Biochemist: The target is a POTRA domain of TP_0326, a putative outer membrane protein assembly factor from Treponema pallidum: PSVKGIKMVGNSQIRSGDLLSKILLKKGDIYNEVKMKVDQESLRRHYLDQGYAAVKISCEAKTEAGGVVVQFTIQEG

The starting binder is a nanobody: QLQLVESGGGLVQPGGSLRLSCEASGFIPSIVVTGWYRQAPGKQRELVAFIFFHSFTYYADSVKGRFTISRDNAKNTVYLQMNSLRPEDTAIYYCAASYLKDFFDMKYWGKGTPVTVSS

Predicted starting complex, target first:
Amino acid sequence: PSVKGIKMVGNSQIRSGDLLSKILLKKGDIYNEVKMKVDQESLRRHYLDQGYAAVKISCEAKTEAGGVVVQFTIQEG
Amino acid sequence: QLQLVESGGGLVQPGGSLRLSCEASGFIPSIVVTGWYRQAPGKQRELVAFIFFHSFTYYADSVKGRFTISRDNAKNTVYLQMNSLRPEDTAIYYCAASYLKDFFDMKYWGKGTPVTVSS
């Protein structure tokens, strides 16, 4: 299935556009669970590098008409 | 130039265990992911597990709970502990490494270490 969209939830200290620039998944790509898990870790690394030592990130993929929406949920700590 | 050398393969009975080692040598400035792939005869090479940075690990569903990847930075070595081995784990196991942007297009590969699980 294809990626229809990517959502960032819970990011108040780092803009969604900045976070999107750090990940491999893009709208229109074929969904790949391994890429999603690596992107989760890349986002976590980005927050750690900015000093957010208690950051927690989860991810999920939701099947919707025409593809998959990937959501990263961020607790900045 | 980065060189990867696998060791630890061999013949083992079903239910047995092996520990594979992947030692990295040469220039290693920015390796961020190291992984294990395997290729059974007549099949495509498939991802088994990888370790990202220092502690994030990923496992293919077929090996979860049985295989453990780990890293010893002092030795520049990544290990794959394989427990509860099954005949379908028979394959040549390859160590691979990449920089962050290339982790789905691994640039560095070892020569492989064969693992045979047979009664």

What is the site like?

Structural biologist: The target offers Val34, Lys35, Lys37, Val38, Glu41, Ser42 and Arg45 on a helical surface, plus Leu24 and Asn32 in loops. Numbering is sequential along each chain, with no antibody scheme. All structures and binding effects here are computed, not measured.

Biochemist: What comes of mutating the binder's serine 30 to glycine and tyrosine 99 to arginine?

Structural biologist: Predicted binding is equally poor. Neither the starting nanobody nor this CDR1 and CDR3 variant docks convincingly, so the start remains the running best.

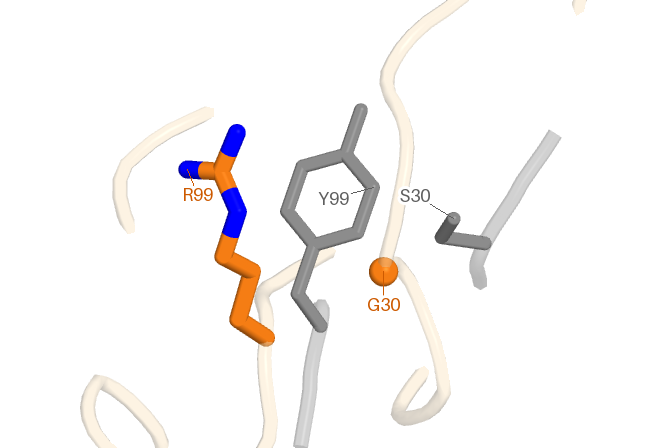
Serine 30 to glycine and tyrosine 99 to arginine, old side chains gray and new orange, with no target residues (blue in other close-ups) near enough to draw. The close-ups each come from a single predicted structure, whose polar contacts are dashed; the text goes by what most predictions agree on, which may be fewer bonds.

Biochemist: And histidine 54 to glycine with phenylalanine 103 to valine?

Structural biologist: The calculation rates it just as poorly. Shrinking these CDR2 and CDR3 side chains yields no reliable pose.

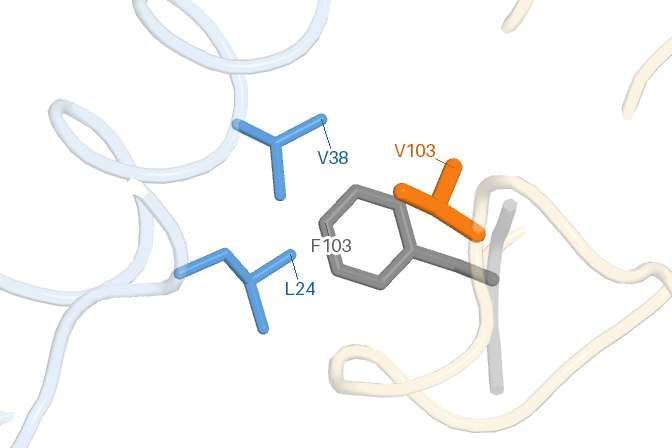
Phenylalanine 103 to valine, with target Leu24 and Val38.

Biochemist: Phenylalanine 56 to histidine and phenylalanine 104 to valine?

Structural biologist: Predicted binding stays poor, with no trustworthy interface to interpret.

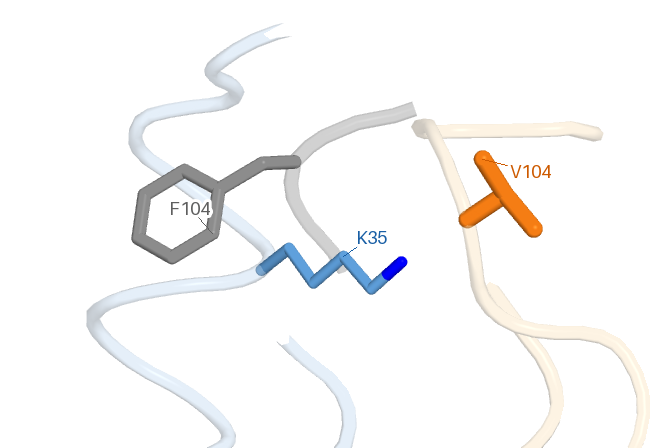
Phenylalanine 104 to valine near target Lys35, the old binder overlaid on the new pose.

Biochemist: What about phenylalanine 56 to asparagine with phenylalanine 103 to methionine?

Structural biologist: The prediction hardly moves. Placement remains uncertain, and the starting sequence stays.

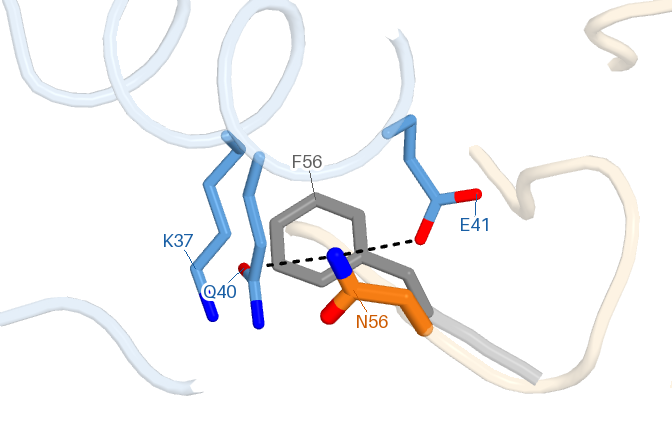
Phenylalanine 56 to asparagine near target Lys37, Gln40 and Glu41, the old binder overlaid on the new pose.

Biochemist: Phenylalanine 52 to leucine and lysine 101 to threonine?

Structural biologist: Predicted binding is slightly stronger, making this the running best. A defined pose appears: Leu52 in CDR2 rests against target Val38 and Glu41, while Thr101 in CDR3 grazes target Leu24. Leucine may fit the helix better than a ring, and losing lysine's charge may suit a nonpolar neighbor, but neither mutation is tested alone.

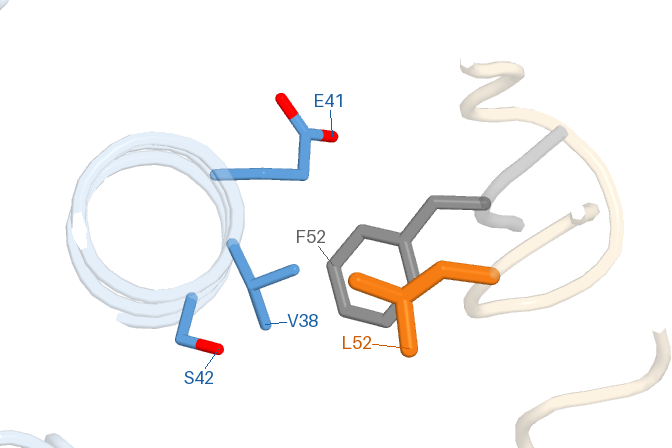
Phenylalanine 52 to leucine, with target Val38, Glu41 and Ser42.

Biochemist: From there, phenylalanine 50 to methionine and threonine 101 to leucine?

Structural biologist: The calculation disfavors the pair, so it is dropped. Binder Phe50 had covered target Val34 and Val38, and now the pose is uncertain. Flexible methionine may cover those valines less well, or leucine may crowd the space beside target Leu24.

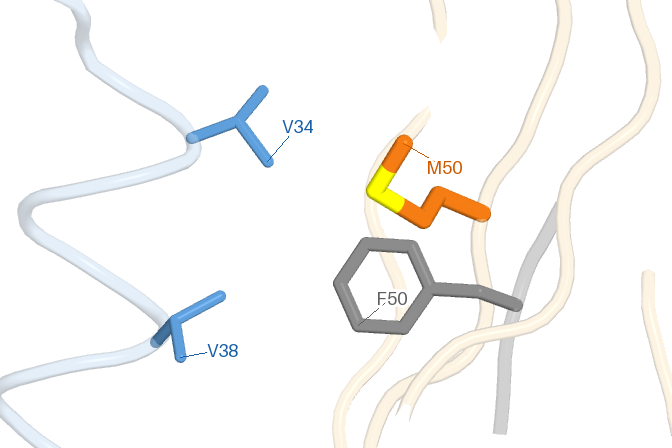
Phenylalanine 50 to methionine, with target Val34 and Val38.

Biochemist: Phenylalanine 53 to tryptophan with phenylalanine 56 to arginine?

Structural biologist: Predicted binding is about level, and the running best stands. Both phenylalanines had leaned on target Glu41, with Phe53 also reaching target Arg45. The variant has no dependable pose, so contacts don't explain the tie.

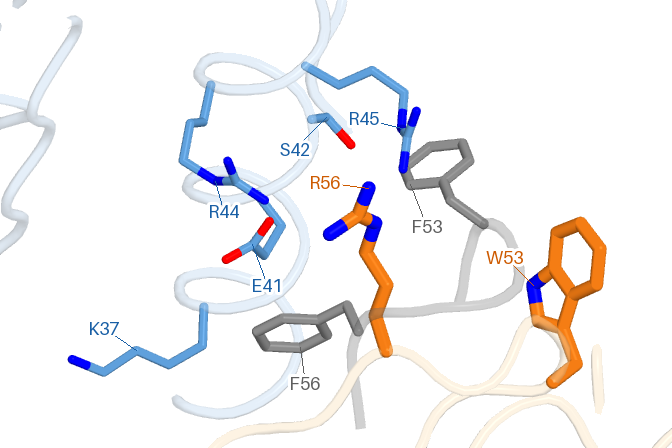
Phenylalanine 53 to tryptophan and phenylalanine 56 to arginine, with target Lys37, Glu41, Ser42, Arg44 and Arg45.

Biochemist: How about valine 33 to threonine and phenylalanine 103 to valine?

Structural biologist: Predicted binding is far stronger, and both carry forward. Binder Phe103 had pressed against target Val34 and Val38; valine only brushes them, while binder Asp102 gains packing against target Leu24. Thr33 in CDR1 makes no steady contact. A smaller residue 103 may let CDR3 settle differently, though the same mutation didn't rescue an earlier variant, so context seems to matter.

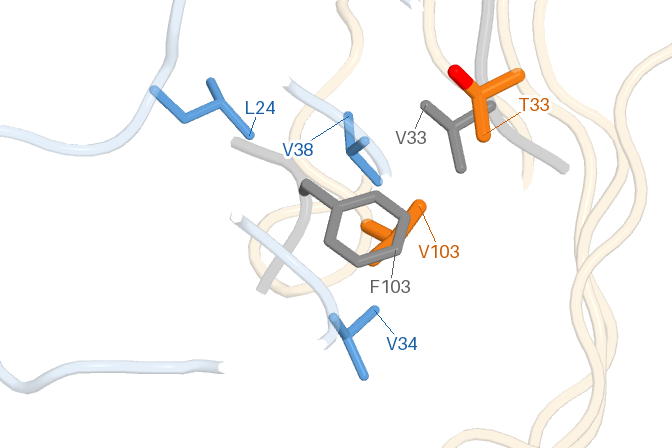
Valine 33 to threonine and phenylalanine 103 to valine, with target Leu24, Val34 and Val38.

Biochemist: Aspartate 102 to phenylalanine, valine 103 to methionine and phenylalanine 104 to tryptophan?

Structural biologist: That is strongly disfavored by the calculation. In the running best, this CDR3 stretch spans target Leu24 and both valines, with binder Phe104 against target Asn32, Val34 and Lys35. Enlarging all three loses the defined pose, perhaps through crowding.

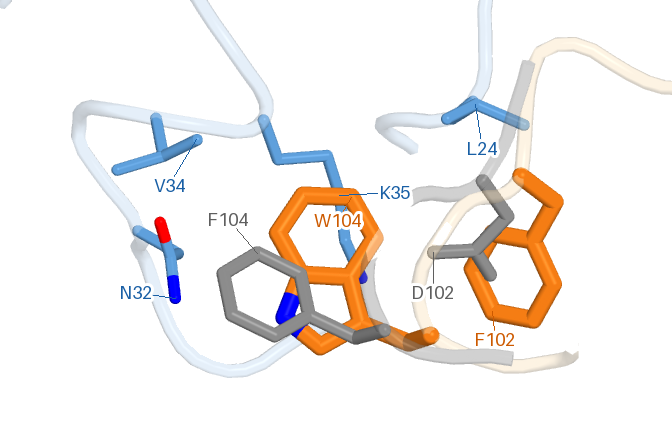
Aspartate 102 to phenylalanine and phenylalanine 104 to tryptophan, with target Leu24, Asn32, Val34 and Lys35.

Biochemist: Serine 55 to aspartate and valine 103 to isoleucine?

Structural biologist: Predicted binding is much weaker, so neither stays. Binder Ser55 had skimmed target Arg45, where aspartate could in principle pair, yet no reliable pose results. The charge may be costly to desolvate, or isoleucine too large beside the target valines.

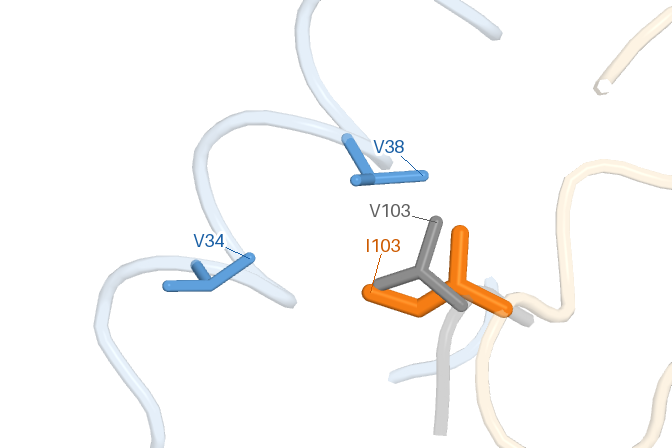
Valine 103 to isoleucine, with target Val34 and Val38.

Biochemist: What of phenylalanine 56 to asparagine, aspartate 102 to phenylalanine and phenylalanine 104 to tryptophan?

Structural biologist: The calculation heavily disfavors them. They replace residues that had packed against target Glu41, Leu24 and the patch around Asn32, respectively, and docking becomes uncertain. With three contact points changed together, none can take the blame alone.

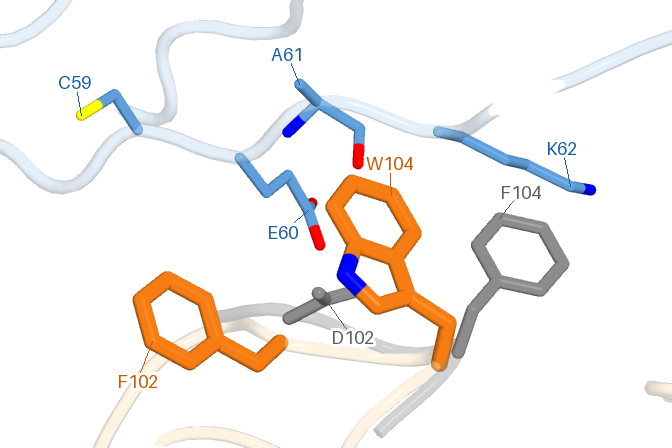
Aspartate 102 to phenylalanine and phenylalanine 104 to tryptophan near target Cys59, Glu60, Ala61 and Lys62, the old binder overlaid on the new pose.

Biochemist: Threonine 34 to aspartate, threonine 57 to isoleucine and leucine 100 to glycine?

Structural biologist: This variant is slightly favored by the calculation and becomes the running best. These positions, one in each CDR, have no lasting target contact before or after, so contacts don't explain the gain.

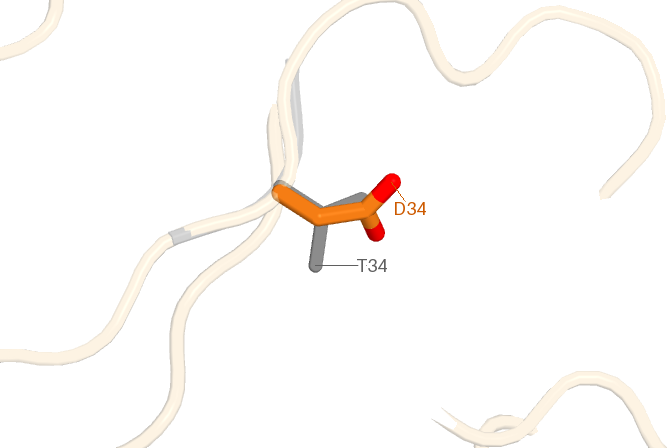
Threonine 34 to aspartate, with no target residue near enough to draw.

Biochemist: Leucine 52 to phenylalanine with aspartate 102 to isoleucine?

Structural biologist: Predicted binding is far weaker, and both are discarded. The pose that put Leu52 against target Val38 and Glu41, and Asp102 against target Leu24, is no longer secure. That fits a preference for leucine at 52, although losing the aspartate could equally be responsible.

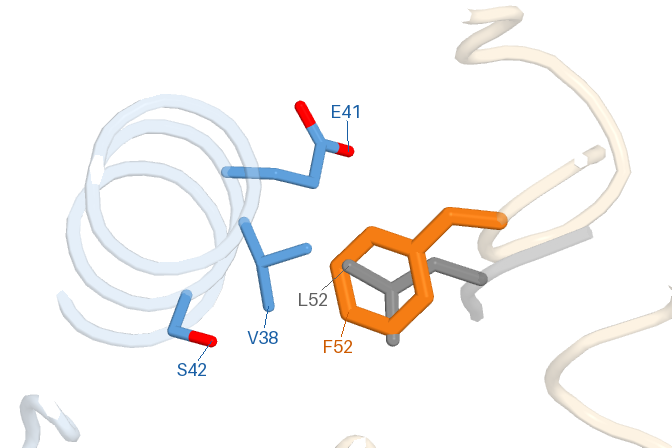
Leucine 52 to phenylalanine, with target Val38, Glu41 and Ser42.

Biochemist: And proline 29 to serine with phenylalanine 104 to glutamate?

Structural biologist: The running best stays, because predicted binding is weaker. Glutamate hydrogen-bonds to target Asn32 but gives up the ring's packing against target Asn32, Val34 and Lys35. The bond probably cannot repay that lost surface. Binder position 29 has no steady contact either way, though losing proline could loosen CDR1.

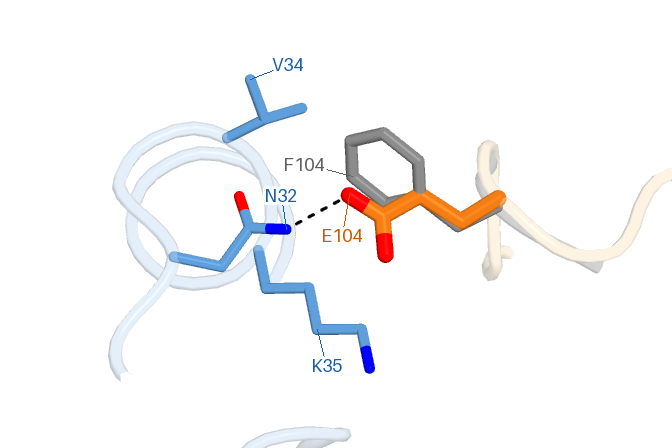
Phenylalanine 104 to glutamate, with target Asn32, Val34 and Lys35.

Biochemist: Phenylalanine 50 to tyrosine and phenylalanine 53 to tryptophan?

Structural biologist: The pair is sharply disfavored by the calculation, and the pose becomes unreliable. Tyrosine might bury a hydroxyl against target Val34 and Val38. Tryptophan replaces a ring lying along target Glu41, Ser42 and Arg45, but it appeared earlier without a clear penalty, which tentatively points to position 50.

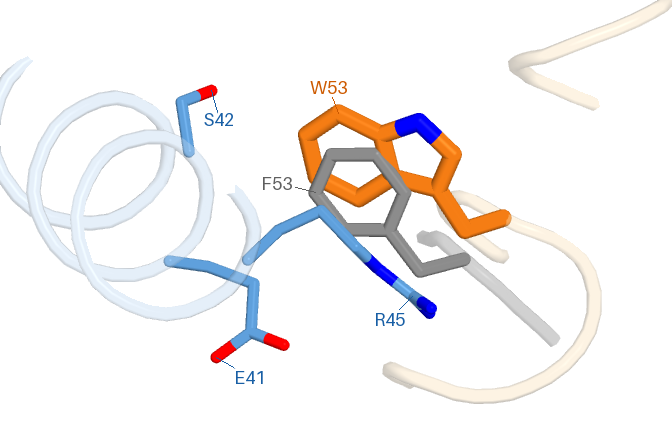
Phenylalanine 53 to tryptophan, with target Glu41, Ser42 and Arg45.

Biochemist: Valine 32 to isoleucine and tyrosine 99 to arginine?

Structural biologist: Predicted binding is a little stronger, giving a new running best. Neither binder position steadily touches the target before or after, so any effect is presumably indirect, perhaps through loop shape.

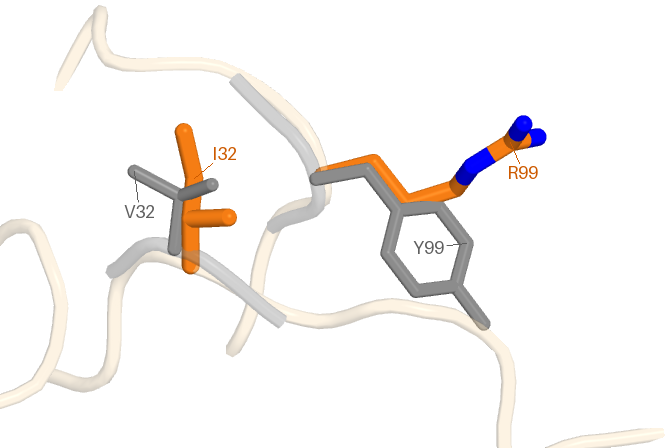
Valine 32 to isoleucine and tyrosine 99 to arginine, with no target residue near enough to draw.

Biochemist: How about phenylalanine 56 to arginine and threonine 101 to lysine?

Structural biologist: Much weaker predicted binding rules them out. Binder Phe56 had lain against target Glu41, and Thr101 had lightly touched target Leu24, Val38 and Ser42; now no convincing pose emerges. Long cationic side chains may suit this partly nonpolar, lysine-bearing surface poorly, although Arg56 appeared in the earlier tie.

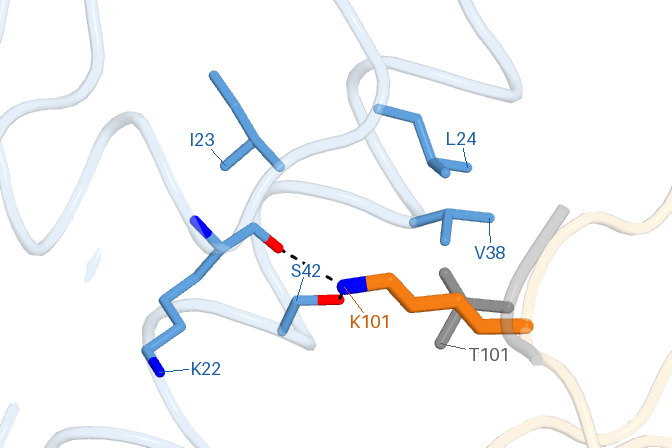
Threonine 101 to lysine, with target Lys22, Ile23, Leu24, Val38 and Ser42.

Biochemist: Tyrosine 58 to proline, threonine 101 to isoleucine and valine 103 to isoleucine?

Structural biologist: The calculation strongly disfavors this variant and cannot place it reliably. Proline removes a ring that sat on target Val34 and may distort the backbone, while the isoleucines add bulk where smaller residues made only light contact. Any of these could contribute.

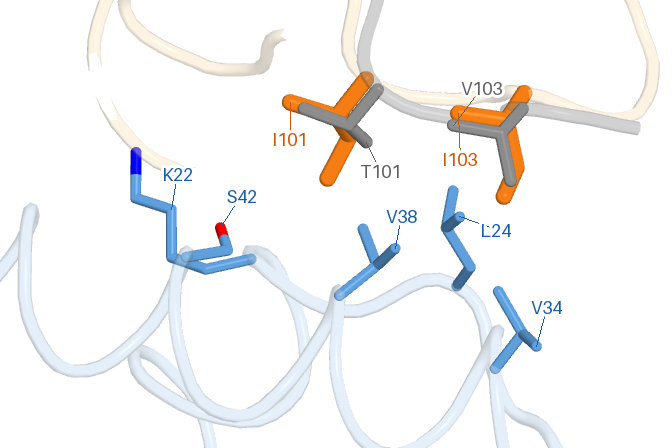
Threonine 101 to isoleucine and valine 103 to isoleucine, with target Lys22, Leu24, Val34, Val38 and Ser42.

Biochemist: Which design is best overall?

Structural biologist: The one carrying Ile32, Thr33, Asp34, Leu52, Ile57, Arg99, Gly100, Thr101 and Val103. Its modelled interface is confident, and predicted binding is far stronger than at the start. Its sequence is: QLQLVESGGGLVQPGGSLRLSCEASGFIPSIITDGWYRQAPGKQRELVAFILFHSFIYYADSVKGRFTISRDNAKNTVYLQMNSLRPEDTAIYYCAASRGTDVFDMKYWGKGTPVTVSS

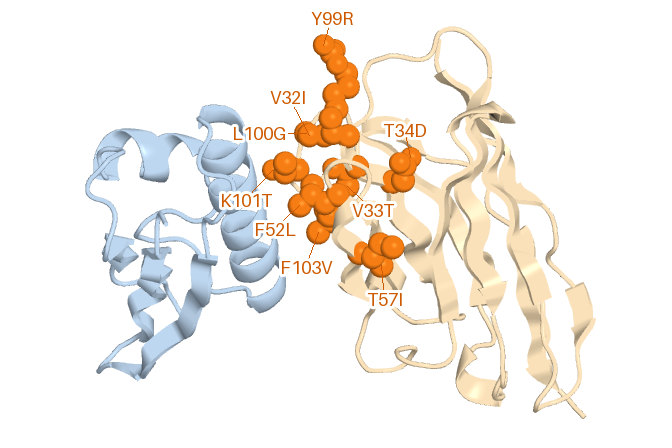
The final complex, target pale blue and binder pale orange, with side chains that differ from the start as orange spheres.

Biochemist: So what does this target want from a binder?

Structural biologist: The predictions favor mostly hydrophobic packing from CDR2 and CDR3. Binder Phe50 and Tyr58 supply rings over the target's Val34 and Val38 patch, Leu52 bridges target Val38 and Glu41, and Phe53 and Phe56 lie against target Glu41, with Phe53 extending to target Ser42 and Arg45. In CDR3, Asp102 meets target Leu24, and Phe104 covers target Asn32, Val34 and Lys35.

They also favor compact side chains at binder positions 101 and 103, here threonine and valine. They disfavor variants that add bulk across 101 to 104, put a charge at 101 or 104, or replace Phe50, Leu52 or Tyr58. Because the mutations always come in groups, each single-position preference remains an inference.